Engineer: The target is a helix-turn-helix transcriptional regulator: MYKLKIKKYRMRKKLTEKELAHRIGISQNYYSELENGKYDIKLSVLCKIAKELRVKPNVLFEYKNSS

The starting design is a 94-residue minibinder: NPGESPEDKAERAILKRIVRRVTKSVAALNAAFEIFLKQKGVPDDPDERAEALADFMEALDLFWGDDEGEGDINTPDAVAFKTALRAVAAMMAQ

Structure prediction before any mutation:
Amino acid sequence: MYKLKIKKYRMRKKLTEKELAHRIGISQNYYSELENGKYDIKLSVLCKIAKELRVKPNVLFEYKNSS
Amino acid sequence: NPGESPEDKAERAILKRIVRRVTKSVAALNAAFEIFLKQKGVPDDPDERAEALADFMEALDLFWGDDEGEGDINTPDAVAFKTALRAVAAMMAQ
Repeated sequence: MYKLKIKKYRMRKKLTEKELAHRIGISQNYYSELENGKYDIKLSVLCKIAKELRVKPNVLFEYKNSS
Repeated sequence: NPGESPEDKAERAILKRIVRRVTKSVAALNAAFEIFLKQKGVPDDPDERAEALADFMEALDLFWGDDEGEGDINTPDAVAFKTALRAVAAMMAQ
């Protein structure tokens, strides 16, 4: 199963959940639930977040079984 | 990648442009991932799909951004990824 590292990179950019949610065009509540792992993140949303945080999408996504 | 052939450099540049276009469209990106799954023969199982998503993201990384990029674009996963992205780009052109 994968783990999201979105909060780490968002906080490095000093963005609130509200600000980042606004930039990618979703509600703050939905964003908060995504960041906390409540839903399977859609690939398109992950790419939008990566663009706003100026990171490669791969750094936001960690699959624990990489062997 | 100074050791990369001229043909691979040209292909990498083409795929970077395709990836930029496809990642702006939810439908296109979803379609690309589904084609990638079919190319690899991935079962409809959450754990298998999550592993394939990791492979897809690793392949996507080869073509992300405006830099020259690094990594081998001819591995089996990279080839499946390029096939998927080209197919979706062709559908978008219609």

What does the site look like?

Analyst: The target's helices contribute L43, S44, L46, C47, A50, K51, P57 and N58, with K42, V55, K56 and S66 in loops. Its strands supply M1 and the stretch from F61 to K64. All structures and binding effects here are model predictions, and experiments might show something different.

Engineer: How does A54Q+W64F compare with the start?

Analyst: It is a poorer predicted binder. The edits add an amide to binder helix 3 and shrink an aromatic residue in a loop. Neither design has a reliable placement on the target, so contacts cannot explain the difference.

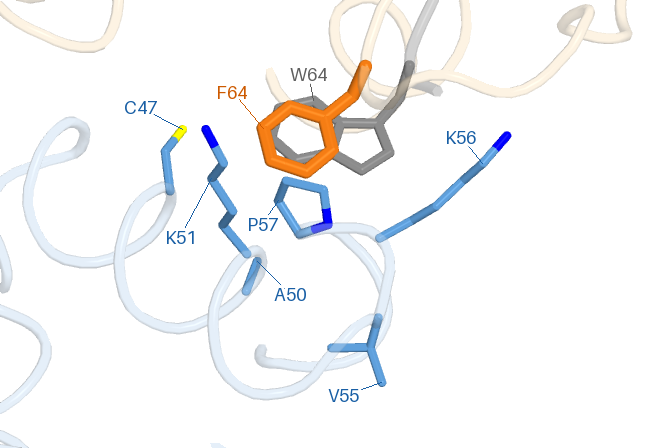
W64F is shown with the old side chain in gray, the new in orange, and target C47, A50, K51, V55, K56 and P57 in blue. The close-ups each come from a single predicted structure, whose polar contacts are dashed; the text goes by what most predictions agree on, which may be fewer bonds.

Engineer: What about E58N?

Analyst: Predicted affinity falls, and the start remains the current lead. Helix 3 loses a negative charge, but the binding geometry is still too uncertain to interpret.

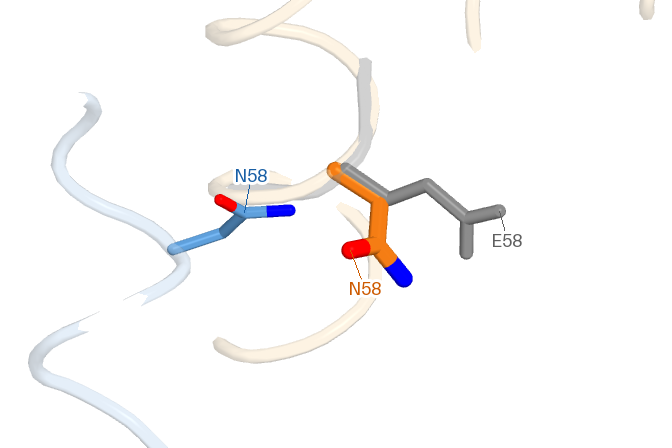
E58N is shown with target N58.

Engineer: And E51K+D61A?

Analyst: This variant ranks far better and becomes the current lead. Helix 3 now has a defined placement, with binder K51 against target Y63 and binder A61 against target K56 and N58. Lysine's long chain may suit the ring, and alanine may avoid burying a charge, but their contributions cannot be separated.

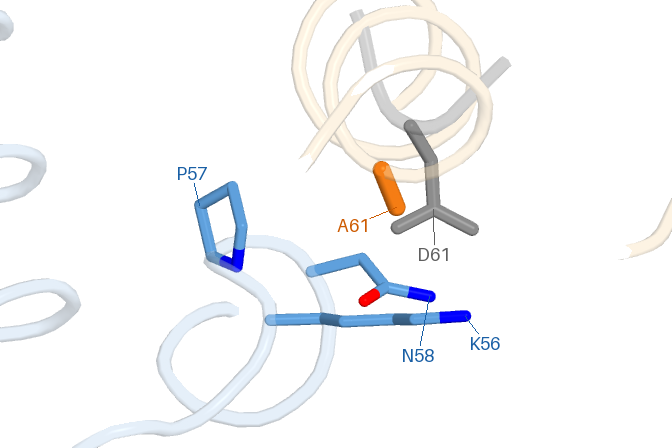
D61A is shown with target K56, P57 and N58.

Engineer: What does D47I do?

Analyst: It is predicted to weaken binding. In helix 3, D47 hydrogen-bonds to the target's M1 backbone and to Y63, which it also rests against. Isoleucine keeps no stable contact, and binder A50 leaves Y63 too. This spot seems to need a hydrogen-bond acceptor.

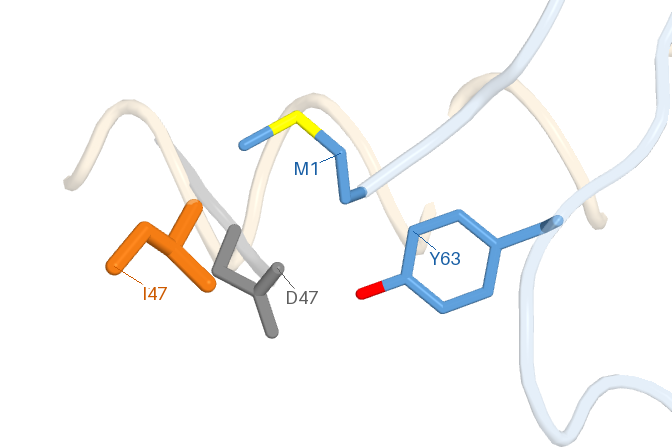
D47I is shown with target M1 and Y63.

Engineer: How does L60V fare?

Analyst: Predicted affinity falls sharply. Either side chain reaches target P57 from helix 3. Binder T23 replaces L29 against target C47, and binder L53 gains target L43. These shifts do not explain so large a drop, though valine's shorter reach and lower helix propensity may matter.

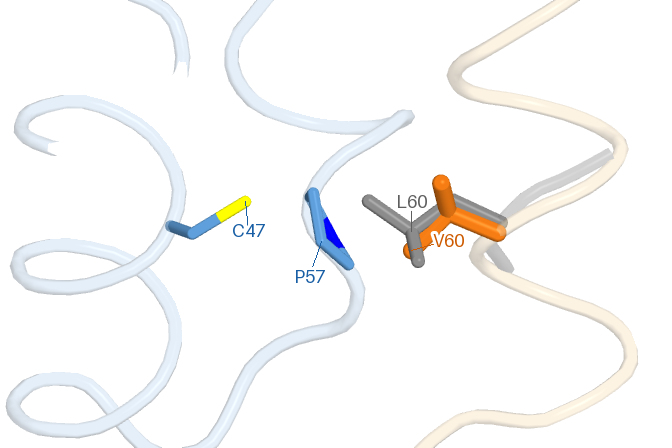
L60V is shown with target C47 and P57.

Engineer: What happens with A54I+E58S?

Analyst: It ranks worse. Where alanine meets only target F61, isoleucine adds Y2 and Y63. However, serine gives up E58's hydrogen bond to target N58, and binder D47 and A50 lose their hold on Y63. Those losses may outweigh the added nonpolar contact.

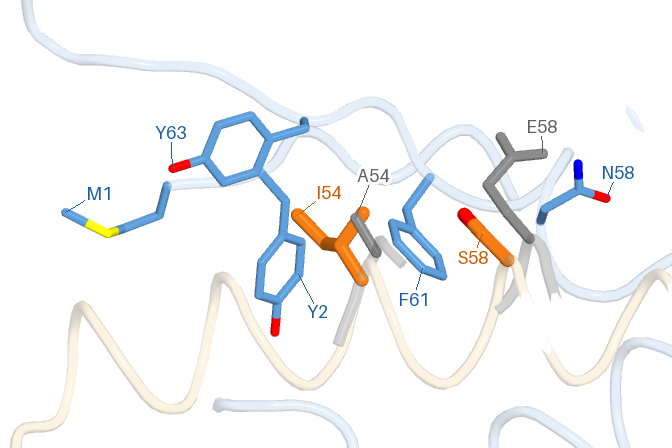
A54I+E58S is shown with target M1, Y2, N58, F61 and Y63.

Engineer: And W64A?

Analyst: It is predicted to be very harmful. The loop tryptophan lies against target C47, A50, K51, K56 and P57 and hydrogen-bonds to the V55 backbone. With alanine, the binder has no dependable placement, suggesting that the broad ring and its NH act as an anchor.

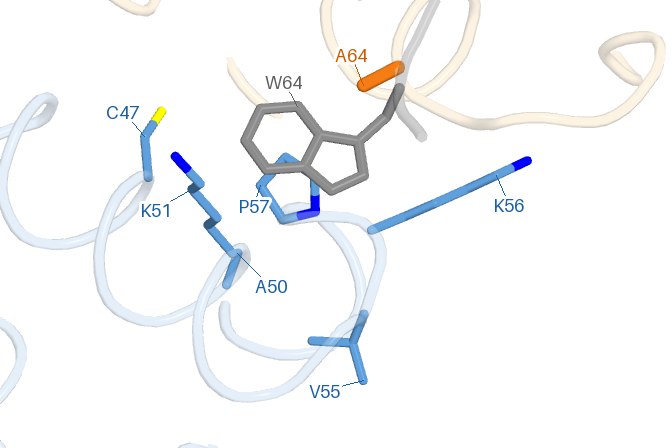
W64A is shown with target C47, A50, K51, V55, K56 and P57.

Engineer: How about L53Y+A54V?

Analyst: That is a much poorer predicted binder. Both original helix 3 residues touch target F61. Tyrosine instead meets target Y2, L43 and L46 and bonds to the I41 backbone, while valine adds Y63. Binder D47 and A50 again lose Y63, so the extra bulk may unseat that end of the helix.

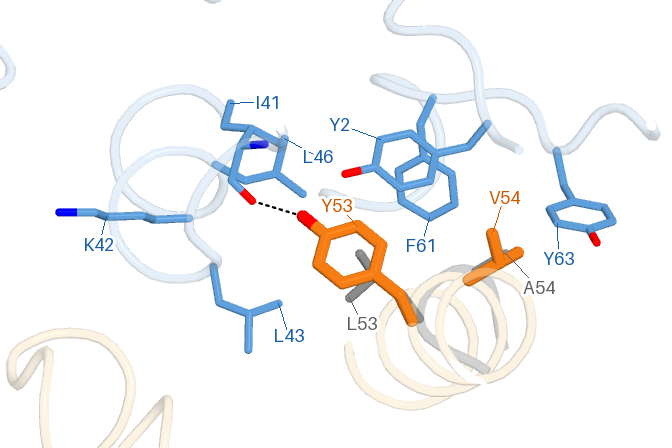
L53Y+A54V is shown with target Y2, I41, L43, L46, F61 and Y63.

Engineer: What does A54Q do alone?

Analyst: Predicted affinity rises, making this the current lead. Glutamine keeps alanine's contact with target F61, reaches Y63 and hydrogen-bonds to its backbone. An amide suits exposed strand backbone, which plausibly compensates for binder E58 losing its bond to target N58.

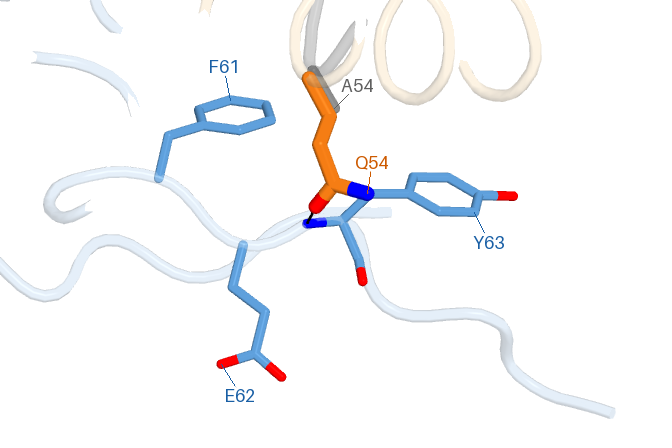
A54Q is shown with target F61, E62 and Y63.

Engineer: And A50G+E58L?

Analyst: It ranks far worse. Binder A50 rests on target Y63, which glycine only grazes. Leucine makes fuller contact with target N58 than glutamate does, but binder D47 loses its M1 bond and Y63 packing on the target. Glycine may loosen helix 3, although either edit could be responsible.

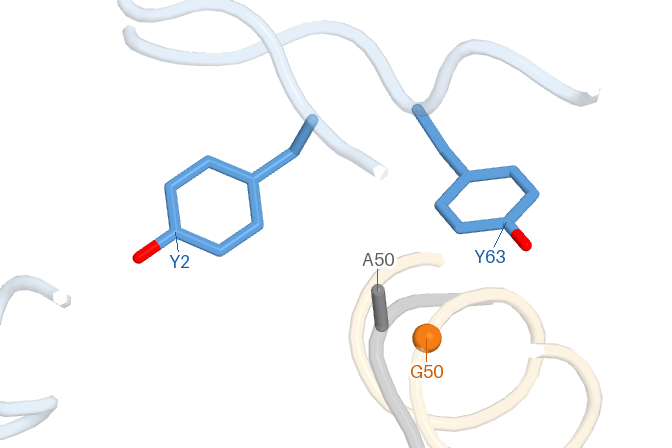
A50G is shown with target Y2 and Y63.

Engineer: What about D47L?

Analyst: It is predicted to weaken binding greatly. Leucine retains contact with target Y63 but cannot make aspartate's hydrogen bonds to it or to the M1 backbone. Together with D47I, this suggests that nonpolar contact is a poor substitute here.

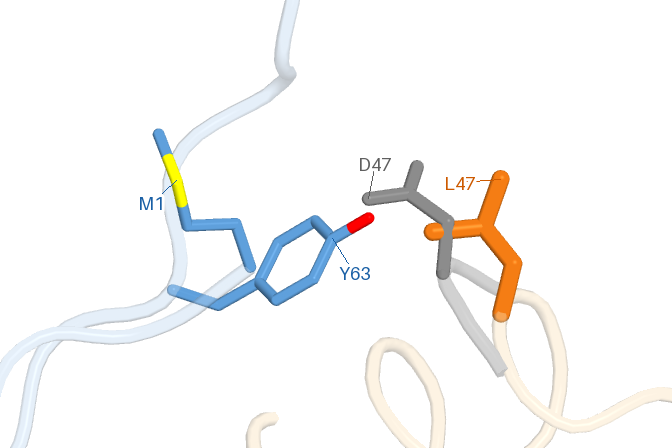
D47L is shown with target M1 and Y63.

Engineer: How does L53Y+A61V compare?

Analyst: Predicted affinity falls steeply. Tyrosine keeps target F61 and adds L43 and L46, while valine touches target K56 and N58 as alanine does. Despite gains elsewhere, binder D47 and W64 lose their bonds to target Y63 and V55, respectively. The larger side chains may push both out of position.

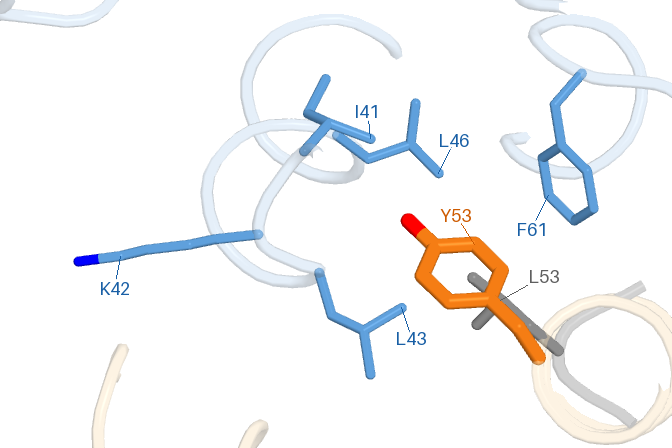
L53Y is shown with target I41, K42, L43, L46 and F61.

Engineer: And K24R+Q54M?

Analyst: The pair is predicted to be strongly harmful. At position 24 in helix 1, either residue only brushes target K51. Methionine keeps target F61 and Y63 and adds Y2, but lacks glutamine's backbone bond, and binder D47 loses its hydrogen bonds too. That points toward Q54M without isolating it.

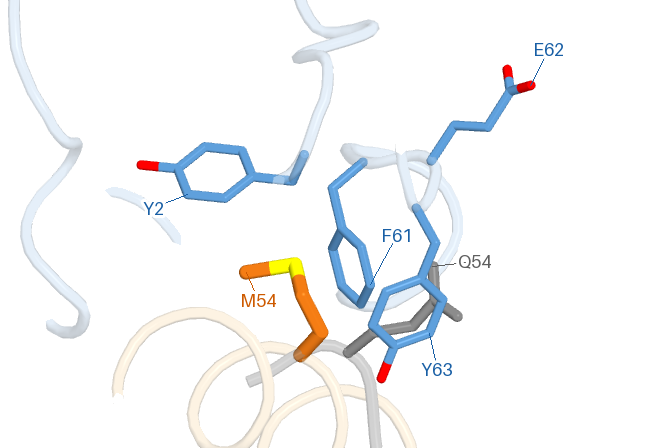
Q54M is shown with target Y2, F61, E62 and Y63.

Engineer: What comes of T23W+D47F?

Analyst: It is a far poorer predicted binder. In helix 1, tryptophan trades threonine's hydrogen bond to target K51 for contact with C47, K48 and K51. Phenylalanine touches target M1 without aspartate's bonds, and binder W64 loses target A50 and its V55 bond. Again, added bulk seems not to repay lost polar contacts.

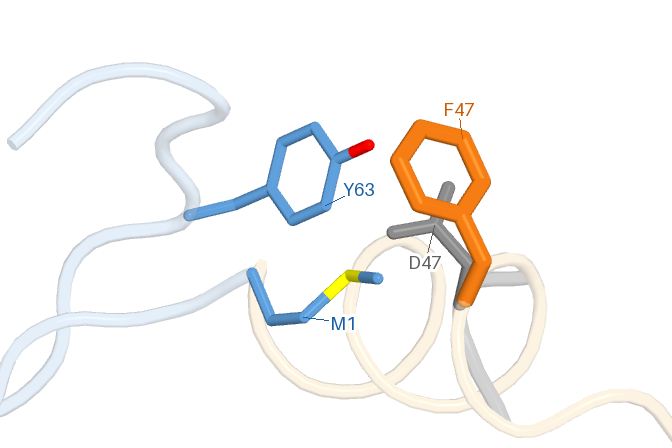
D47F is shown with target M1 and Y63.

Engineer: How about V26E+E58N?

Analyst: It is predicted to strengthen binding and becomes the current lead. In helix 2, valine simply touches target S44. Glutamate lies against target K42 and hydrogen-bonds to the L43 and S44 backbone and the S44 side chain, plausibly capping the start of that helix. Binder N58 bonds to target N58, which E58 only skims.

Other contacts shift, with binder F33 and F56 leaving target L43 and binder D47 losing its bond to target M1. E58N alone ranks worse in the starting design, but that different background cannot settle the credit here.

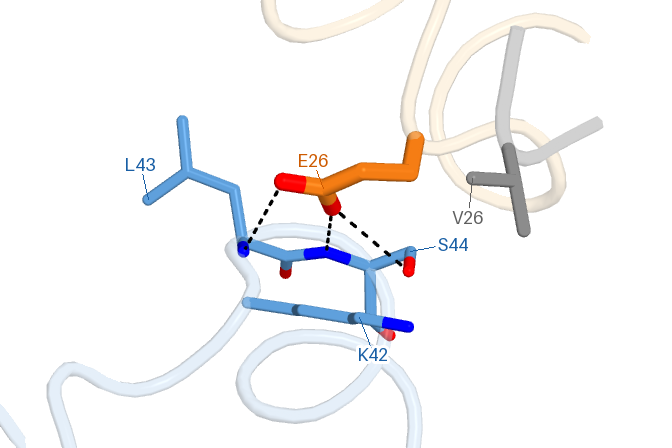
V26E is shown with target K42, L43 and S44.

Engineer: And P46Y+K51V?

Analyst: This variant ranks worse. Both helix 3 positions keep their partners, target M1 and Y63 respectively, while binder A50 loses M1. The contacts offer little explanation beyond that.

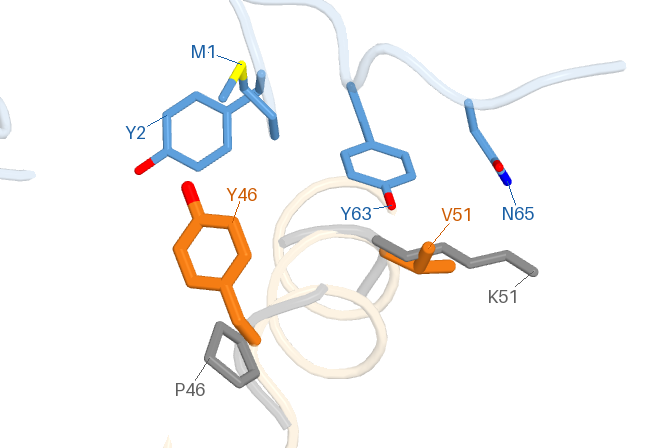
P46Y+K51V is shown with target M1, Y2, Y63 and N65.

Engineer: Which design is best overall?

Analyst: The one carrying V26E+E51K+A54Q+E58N+D61A, which ranks far better than the start and has a confidently predicted interface. Its sequence is: NPGESPEDKAERAILKRIVRRVTKSEAALNAAFEIFLKQKGVPDDPDERAKALQDFMNALALFWGDDEGEGDINTPDAVAFKTALRAVAAMMAQ

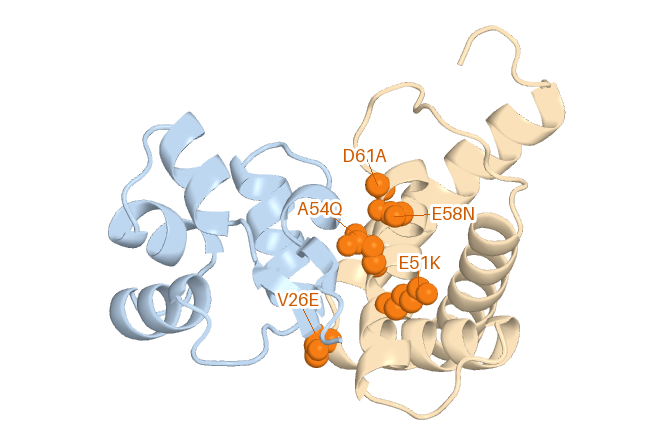
The final complex shows the target in pale blue and the binder in pale orange, with side chains that differ from the start as orange spheres.

Engineer: So what does this target want from a binder?

Analyst: The predictions favor a nonpolar middle with well-placed hydrogen bonds around it. Binder W64 supplies a large ring between target C47 and P57, while binder L53, M57, L60 and a small A61 cover the adjoining surface. Around target Y63, they favor an acid at binder position 47, alanine at 50, lysine at 51 and glutamine at 54. They also favor, as a pair, glutamate at 26 facing target L43 and S44 and asparagine at 58 facing target N58.

They argue against shrinking binder W64 or L60 and against nonpolar residues at 47. Tyrosine at 53, glycine at 50 and larger nonpolar residues at 54 also look unfavorable, though only combined edits support that. Extra packing that costs the hydrogen bonds to target Y63 repeatedly goes with lower predicted affinity.